Interviewer: A lone tryptophan sits among the many nonpolar side chains of this site. What protein does it belong to?

Designer: Our target, an SRPBCC family protein from Actinomycetes. Every structure and binding outcome here is computed, not measured.

Interviewer: The target sequence is: MASFSAKTHAEAVITASPEEVWAVLVDPDLMARFTPFLKQITADGDHWRWEMAGIDVLGVKVAPAFTEKMVFDEPDRIDFHHDPPAGKQEKAGVEGWYSLAPADDGGTTLVTDLEITLDLPLPKAAGRAVKATMRKVIDTMGDNFSQNLLDHLGAEERA

The starting minibinder, 67 residues with two helices, is: SEEDFDEEKFEELKEEFFEELVKKVDKVVKKNPGSSLFWFLFMHSRLYLPAMFAEEIAKKFKEEENN

Here is the predicted structure of the unmutated complex.
Amino acid sequence: MASFSAKTHAEAVITASPEEVWAVLVDPDLMARFTPFLKQITADGDHWRWEMAGIDVLGVKVAPAFTEKMVFDEPDRIDFHHDPPAGKQEKAGVEGWYSLAPADDGGTTLVTDLEITLDLPLPKAAGRAVKATMRKVIDTMGDNFSQNLLDHLGAEERA
Amino acid sequence: SEEDFDEEKFEELKEEFFEELVKKVDKVVKKNPGSSLFWFLFMHSRLYLPAMFAEEIAKKFKEEENN
């Protein structure tokens, strides 16, 4: 069993107002409903348990879950701190933040900086291969996002 | 060998199943409405989808290692 991490940093302009974006981000049901690959979020005060939906690519059932202390500084900042329930161990956890700022035309500039840490039944010598795999997925999703953003801008003129 | 990490085998599993992962991502993107809020939440999924894929490979790797 060894621990592996990956980081993401991203910026996007969202065509919804900061108030509209914030209303979704602080609602665990809306977040679970609208976020790809997420099954559900169970909130207990400021502690949210995030449960992933399995992707079932290799025919192996996995669905990591992690509990985050959510720190909401309305209207413009959310911090994530991994904080498992007392007496429990979790194989995955997230540290980082989102920030929101007004953008031109009433939209929102969103900046994210997050790191996930994951325990895997692999030796530490697997670290390079695991990190390269996670990075390849992150980069591929970024390429997919850029292509779909171009298509999305055409659709948003009509929404 | 017992304490060594068979990186070549790990890479084979990754390459064998990476295209299937890309297909699942494409389906999610194409089925969702073109709202900017969806794109923000898609960016959020960049955090945990890599971890899910890495975990699937790790479990499959361990299953084949035990054969």

Mutations are always in the binder, and the residues they touch are the target's. Each candidate is made from the template, the best design so far. Take Lys60Ile and Lys62Met in the second helix, where Lys60 touches Leu58 and Val60, and Lys62 touches Pro121. Is the result a stronger or weaker binder?

Designer: Much weaker, by prediction. The binder can't be placed reliably, so there are no new contacts to explain why.

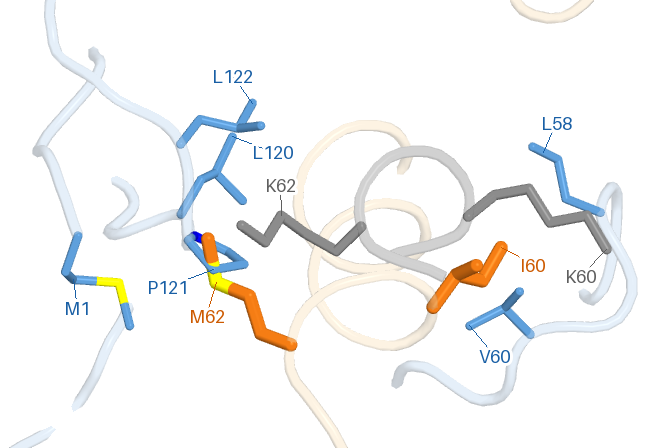
Lys62Met and Lys60Ile overlaid on the template's pose, with old side chains gray, new ones orange, and target residues including Leu58, Val60 and Pro121 blue. Only one of the repeated predictions is pictured each time, with dashes for its possible hydrogen bonds; some don't hold up in repeat predictions, and the text doesn't count them.

Interviewer: In that helix, binder Met52 meets the target's own Met52, Ile55 and Pro64, while Ala58 rests on Leu120 through Leu122. Is Met52Leu with Ala58Gly neutral?

Designer: No, it's predicted to be very detrimental, with an uncertain pose. Branched leucine may fit less easily than methionine, or glycine may loosen the helix here.

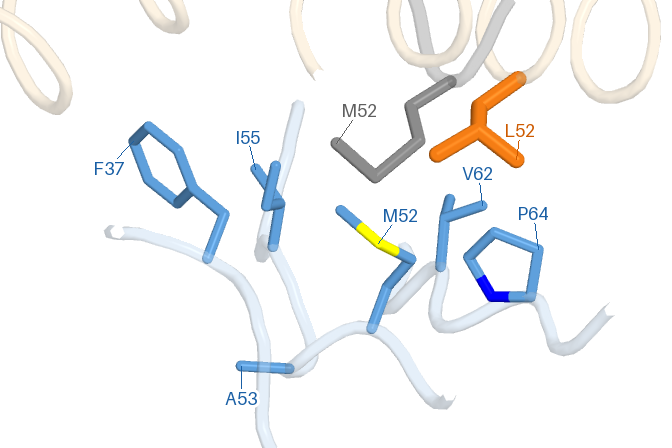
Met52Leu beside target Met52, Ile55 and Pro64.

Interviewer: Leu21 in the first helix touches Val57 and Val137, and loop residue Gly34 grazes His152 and Glu156. Is binding lower or higher after Leu21Pro and Gly34Arg?

Designer: Far lower in the model, with no dependable placement. Proline lacks a backbone amide hydrogen and could disrupt the helix, though arginine may also contribute.

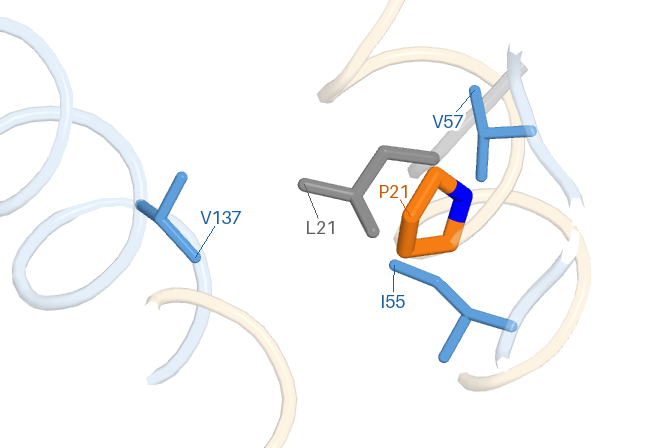
Leu21Pro overlaid on the template's pose, near target Ile55, Val57 and Val137.

Interviewer: Consider Leu41Phe, Ala51Lys, Lys60Thr and Phe61Trp in the second helix. Leu41 contacts Met31, Phe34 and Thr35; Ala51 skims Ile116, Leu118 and Met134; Lys60 meets Leu58 and Val60; Phe61 meets Leu122. Stronger or weaker?

Designer: Computed to be much weaker, with contacts unresolved. Larger rings might crowd the site, and a lysine among nonpolar neighbours could be costly.

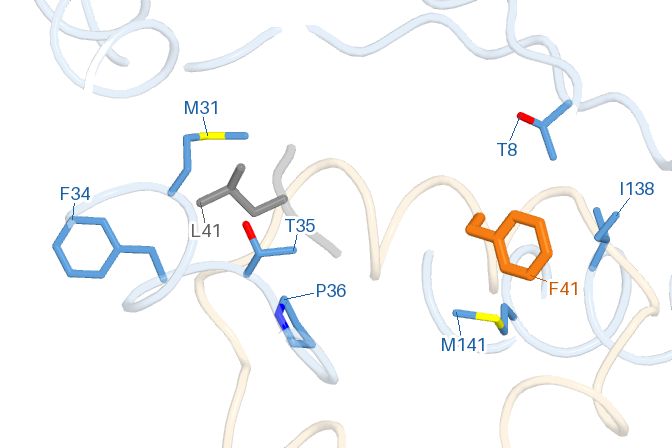
Leu41Phe overlaid on the template's pose, near target Met31, Phe34 and Thr35.

Interviewer: Midway along that helix, His44 hydrogen-bonds to Tyr98 and Tyr48 to the Pro36 backbone, while binder Met52 and Phe53 both touch Ile55. Are His44Arg, Tyr48Phe, Met52Phe and Phe53Leu neutral together?

Designer: No, the prediction is strongly detrimental. Phenylalanine lacks tyrosine's hydroxyl and two nonpolar side chains change shape, but without a trustworthy structure the cause stays open.

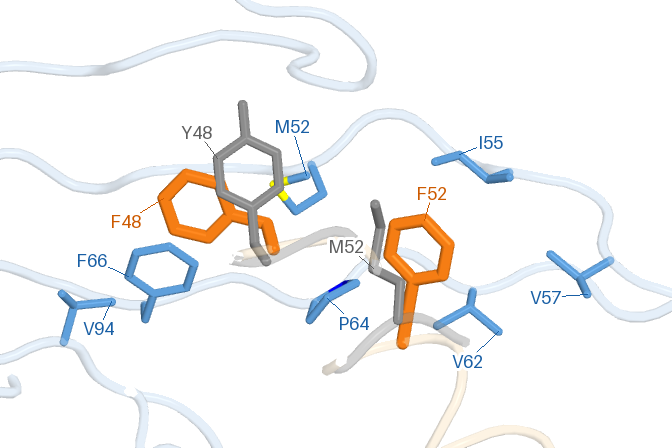
Met52Phe and Tyr48Phe among target Met52, Ile55, Pro64 and Phe66.

Interviewer: Across the two helices, Lys24 hydrogen-bonds to the Ile55 backbone, Leu49 touches Phe37, Pro50 touches Met134, and Glu55 touches Val62. Is binding lower or higher after Lys24Tyr, Leu49Ile, Pro50Val and Glu55Tyr?

Designer: Expected binding is far lower, and no clear arrangement emerges. Adjacent beta-branched residues may strain the helix, or the tyrosines may not fit.

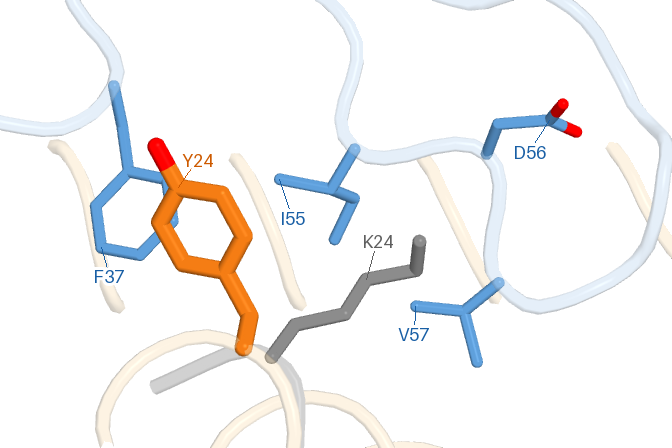
Lys24Tyr overlaid on the template's pose, near target Ile55, Asp56 and Val57.

Interviewer: Phe5, in the opening loop, lies on Pro123 and nearby alanines. Leu47, in the second helix, reaches Val94, Leu114 and Ile116. Stronger or weaker with Phe5Met and Leu47Ser?

Designer: Much weaker, as modelled. The pose is unreliable, but small, polar serine would plausibly leave those hydrophobic strand residues poorly covered.

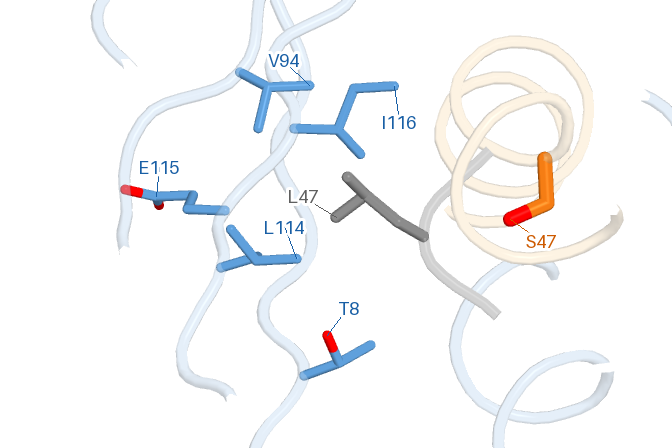
Leu47Ser overlaid on the template's pose, near target Val94, Leu114 and Ile116.

Interviewer: Suppose Leu47Met, facing those same strands, comes with Glu7Val, Phe10His and Ser35Thr. In the first helix, Glu7 touches Ala129 and Phe10 touches Leu122, Ala129 and Val130; loop residue Ser35 brushes Glu156. Is that neutral?

Designer: No, it's computed to be very harmful, leaving the placement in doubt. Methionine stays nonpolar, but histidine may suit its greasy patch less than phenylalanine does.

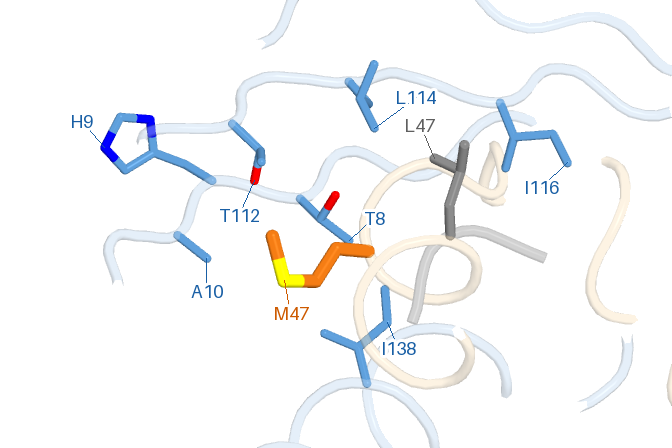
Leu47Met overlaid on the template's pose, near target Ala10, Leu114 and Ile116.

Interviewer: In the second helix, Phe40 nestles among Ile14, Leu25, Tyr98 and Leu110, and Ala54 touches Met134. Is binding lower or higher after Phe40Leu and Ala54Gly?

Designer: Far lower, by prediction, with no contacts I can trust. Glycine might cost helix stability and packing, but its effect can't be separated from leucine's.

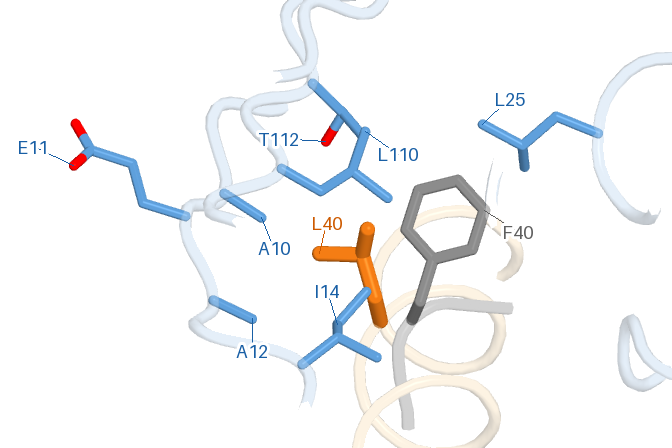
Phe40Leu among target Ile14, Leu25 and Leu110.

Interviewer: Ser35 brushes Glu156, and in the helix after it Trp39 meets Phe145, Phe53 meets Leu58 and Val137, and Ala58 meets Leu120 through Leu122. Stronger or weaker with Ser35Asp, Trp39Gln, Phe53Leu and Ala58Ser?

Designer: Much weaker in the calculation, which settles on no firm pose. Giving up two aromatic side chains probably sacrifices hydrophobic burial.

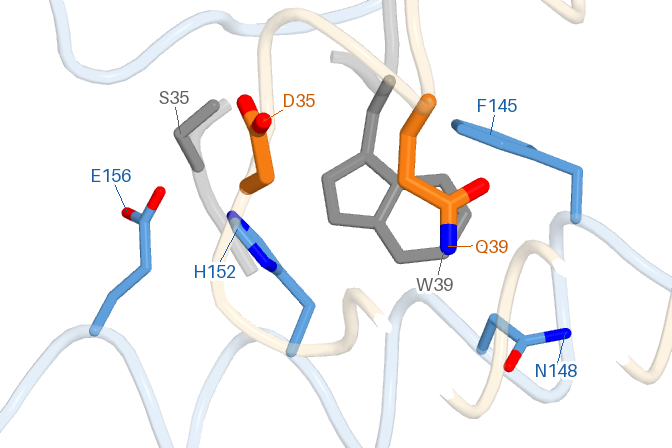
Trp39Gln and Ser35Asp overlaid on the template's pose, near target Phe145, His152 and Glu156.

Interviewer: Gly34 in the loop grazes His152. Along the second helix, Ser45 touches Pro36, Ala51 skims Ile116, and Lys60 touches Leu58 and Val60. Are Gly34Arg, Ser45Trp, Ala51Val and Lys60Tyr neutral?

Designer: No, they're predicted to be highly detrimental. The geometry is uncertain, but every replacement is larger, so crowding is a reasonable guess.

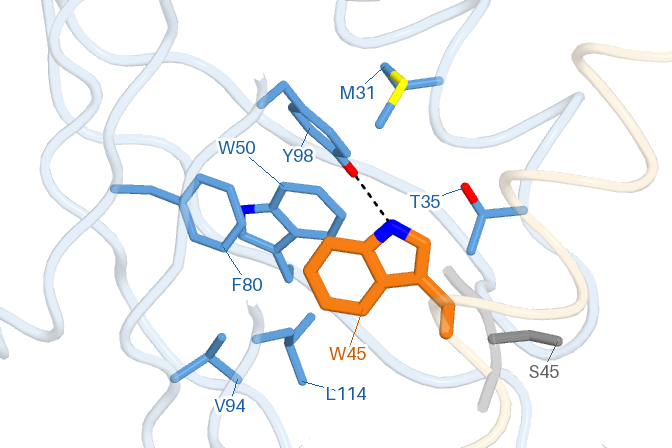
Ser45Trp among target Trp50, Phe80 and Tyr98.

Interviewer: Take Val29Ile in the first helix with Phe40Ile, Leu41Gly and His44Arg in the second. Val29 touches Asn148; Phe40 touches Ile14, Leu25, Tyr98 and Leu110; Leu41 touches Met31, Phe34 and Thr35. His44 lies against Trp50 and Phe80 and bonds to Tyr98. Is binding lower or higher?

Designer: Predicted binding is far higher, and this becomes the template. Arg44 keeps histidine's partners and adds a salt bridge to Glu68. Ile29 extends to Asn144 and Phe145, Ile40 contacts Val21, Leu25 and Met31, and Gly41 makes only glancing contact. Binder Tyr48 loses its hydrogen bond to Pro36.

Arginine plausibly suits this spot because it can lie against aromatic rings while reaching an acid. But His44Arg also appears in an earlier losing candidate, so context matters; the smaller residues at 40 and 41 may let the helix settle. The credit belongs to all four together.

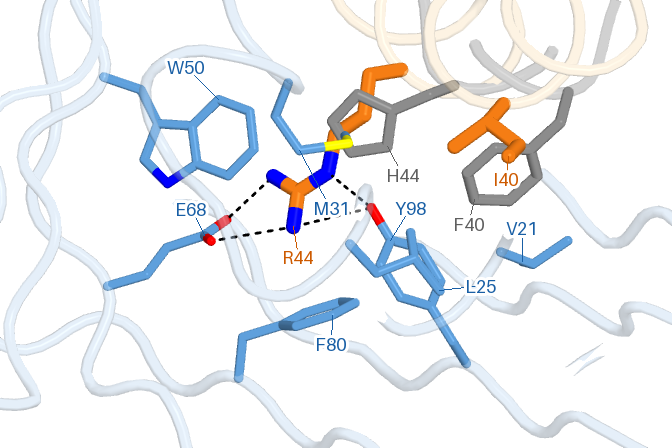
His44Arg and Phe40Ile among target Leu25, Met31, Trp50, Glu68 and Tyr98.

Interviewer: In this template's second helix, Ile40 touches Val21, Leu25 and Met31, and Tyr48 touches Trp50, target Met52 and Phe66. Ser45 hydrogen-bonds to the Pro36 backbone, and Glu56 to the backbone of Asp56 through Leu58. Stronger or weaker with Ile40Phe, Ser45Ala, Tyr48Ile and Glu56Met?

Designer: Much weaker, as computed. Phe40 reaches Val24 and Leu110, while Ile48 misses Trp50. Ala45 and Met56 still make contact, but without those hydrogen bonds. Glutamate's grip on the target loop may outweigh its repulsion from Asp56.

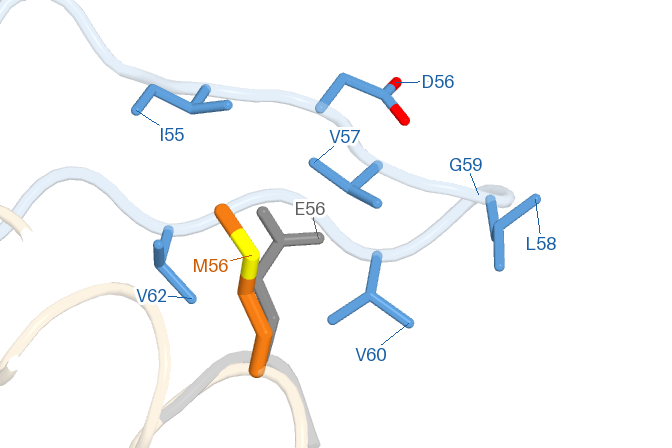
Glu56Met beside target Asp56, Val57, Leu58 and Val60.

Interviewer: Ile29 touches Asn144, Phe145 and Asn148; Ile40 touches Val21, Leu25 and Met31; Phe53 spans Leu58, Thr133 and Val137. Glu64, late in the second helix, has no consistent partner. Are Ile29Val, Ile40Phe, Phe53Leu and Glu64Asp neutral?

Designer: No, the modelled loss is large. Val29 drops Asn144, Phe40 shifts toward Tyr98, Leu110 and Thr112, and Leu53 retains only Thr133. Leucine seems too short to bridge the target's loop and helix.

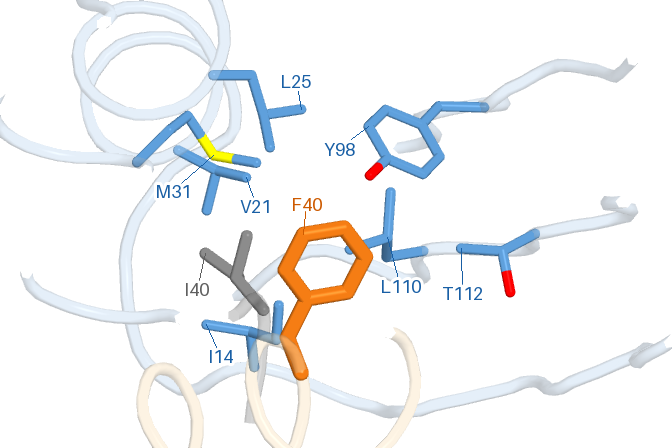
Ile40Phe among target Leu25, Tyr98, Leu110 and Thr112.

Interviewer: Within the second helix, Pro50 presses against Met134, Val137 and Ile138, and Ala58 against Leu120 through Leu122. Is binding lower or higher after Pro50Gly and Ala58Ser?

Designer: Higher, by prediction, so both mutations join the template. Gly50 hardly reaches the target, and Ser58 keeps Leu120 and Leu122. Elsewhere, binder Leu21 gains Met141 and Phe38 gains Phe34, though other contacts go. The local contacts don't explain the improvement; removing proline may let the helix relax.

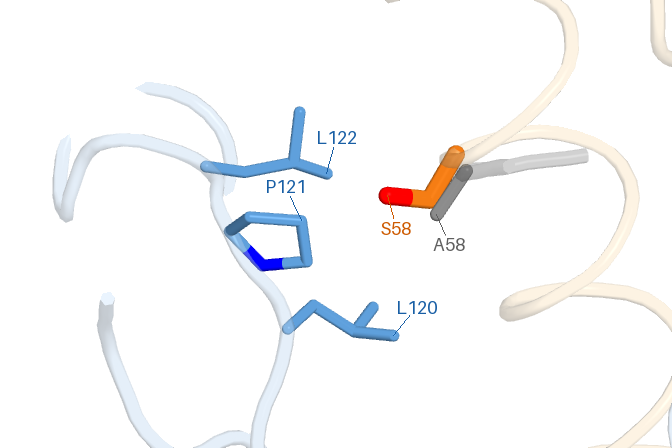
Ala58Ser beside target Leu120, Pro121 and Leu122.

Interviewer: Now Leu21 touches Val57, Val137 and Met141, and Phe42, in the second helix, touches Pro36, Met141 and Phe145. Gly41 grazes Phe34 and Thr35, and Gly50 grazes Met134 and Val137. Stronger or weaker with Leu21Ile, Gly41Leu, Phe42Leu and Gly50Thr?

Designer: Expected to be much weaker. Leu41 contacts Met31, Phe34 and Thr35, and Thr50 contacts Met134, but Ile21 scarcely engages and Leu42 keeps only Pro36. Both let go of Met141, which may cost more than filling the glycine sites returns.

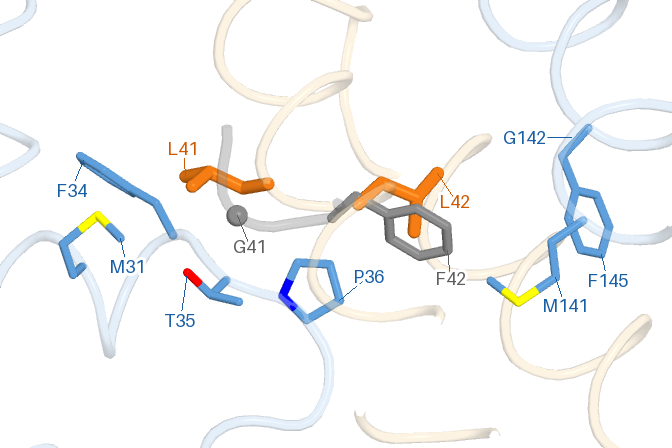
Phe42Leu and Gly41Leu among target Phe34, Pro36, Met141 and Phe145.

Interviewer: In the first helix, Lys14 touches Thr133, and Ile29 touches Asn144, Phe145 and Asn148. Ile40 now meets Met31 and Leu110, while Gly50 skims Met134 and Val137. Are Lys14Ser, Ile29Val, Ile40Phe and Gly50Ala neutral?

Designer: No, they're detrimental in the model. Ser14 hydrogen-bonds to Thr133, the Phe40 backbone bonds to Tyr98, and Ala50 contacts Met134, Val137 and Ile138, while Val29 keeps only Phe145. Those gains make the result hard to explain, though less reach at 29 or more bulk at 40 could matter.

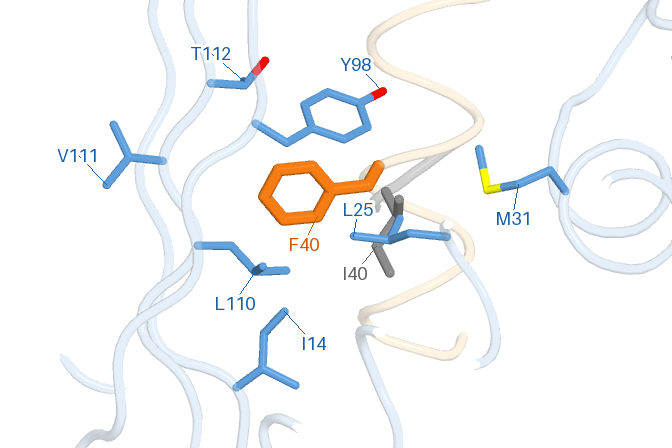
Ile40Phe among target Ile14, Tyr98, Leu110 and Thr112.

Interviewer: Along the second helix, Gly41 grazes Phe34 and Thr35, Phe53 spans Leu58, Thr133 and Val137, Glu56 bonds to the backbone of Val57 and Leu58, and Lys59 lies on Val60 and Val62. Is binding lower or higher after Gly41Leu, Phe53Leu, Glu56Val and Lys59Glu?

Designer: Lower, as predicted. Leu41 adds Met31 and Tyr98, but Leu53 loses Leu58, Val56 touches only Val60, and Glu59 just brushes it. A looser hold on that target loop is the likely cause.

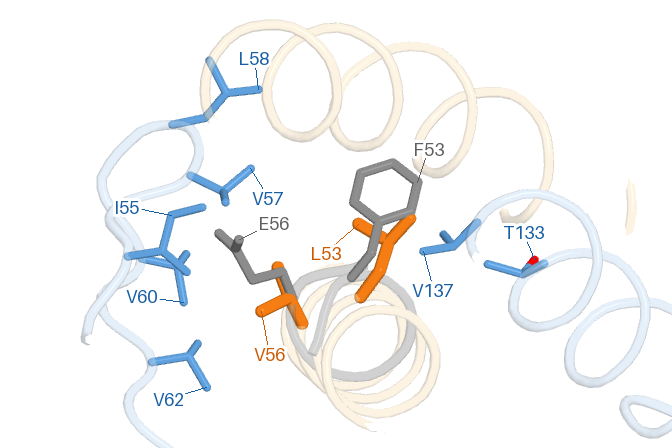
Glu56Val and Phe53Leu among target Leu58, Val60, Thr133 and Val137.

Interviewer: Loop residue Ser35 now skims Leu149. Ser36, starting the second helix, touches Ile14 and hydrogen-bonds to Thr15. Stronger or weaker with Ser35Asp and Ser36Pro?

Designer: Neither; predicted binding is comparable, and the template stays. Asp35 grazes Phe34, and Pro36 lightly meets Ile14 and Thr15 without hydrogen bonding. That bonding may be dispensable, or offset by how well aspartate and proline suit a helix start.

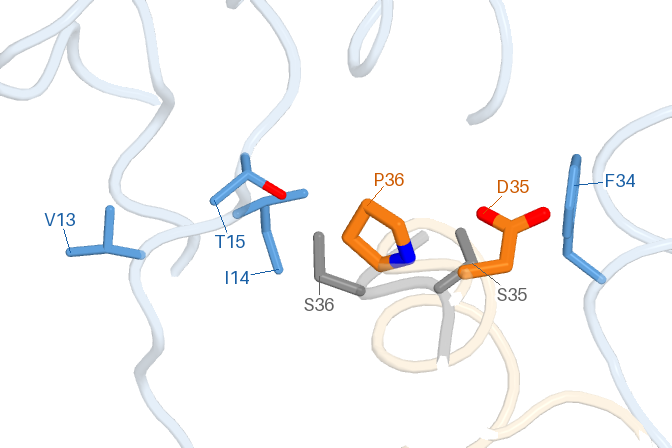
Ser36Pro and Ser35Asp near target Ile14, Thr15 and Phe34.

Interviewer: Which design comes out best overall?

Designer: The one carrying Val29Ile, Phe40Ile, Leu41Gly, His44Arg, Pro50Gly and Ala58Ser. It has a confidently modelled interface and is predicted to bind far better than the start. Its sequence is: SEEDFDEEKFEELKEEFFEELVKKVDKVIKKNPGSSLFWIGFMRSRLYLGAMFAEEISKKFKEEENN

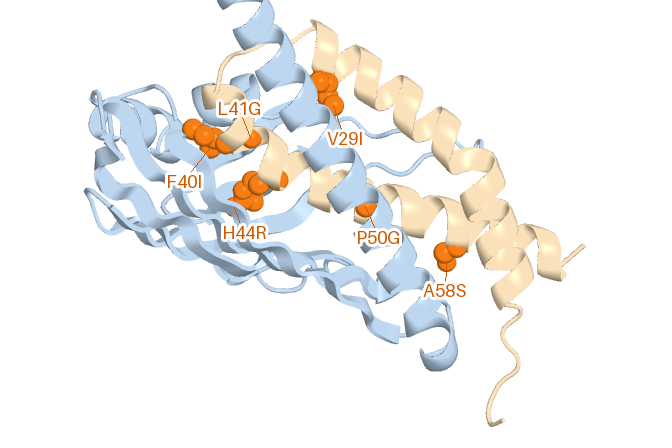
The whole final complex, with the target pale blue, the binder pale orange, and side chains that differ from the start as orange spheres.

Interviewer: So what does this target want from a binder?

Designer: The predictions favor a largely nonpolar second helix with a few polar anchors. Binder Arg44 pairs with target Glu68 and Tyr98 beside Trp50, while binder Ser45 and Glu56 hydrogen-bond to loop backbone. Aromatic residues at binder positions 39 and 42 cover Phe145, another at 53 bridges Leu58 and Val137, and leucine at 47 covers the strands. From the first helix, Leu21 and Ile29 hold the target helix around Met141 and Phe145.

They also favor restraint in size: isoleucine at 40 and glycine at 41 and 50, even though larger residues there touch more. They argue against restoring that bulk, shrinking Phe53 to leucine, making Glu56 nonpolar, or putting proline inside the first helix. Every candidate combines mutations, so each of these preferences is an inference.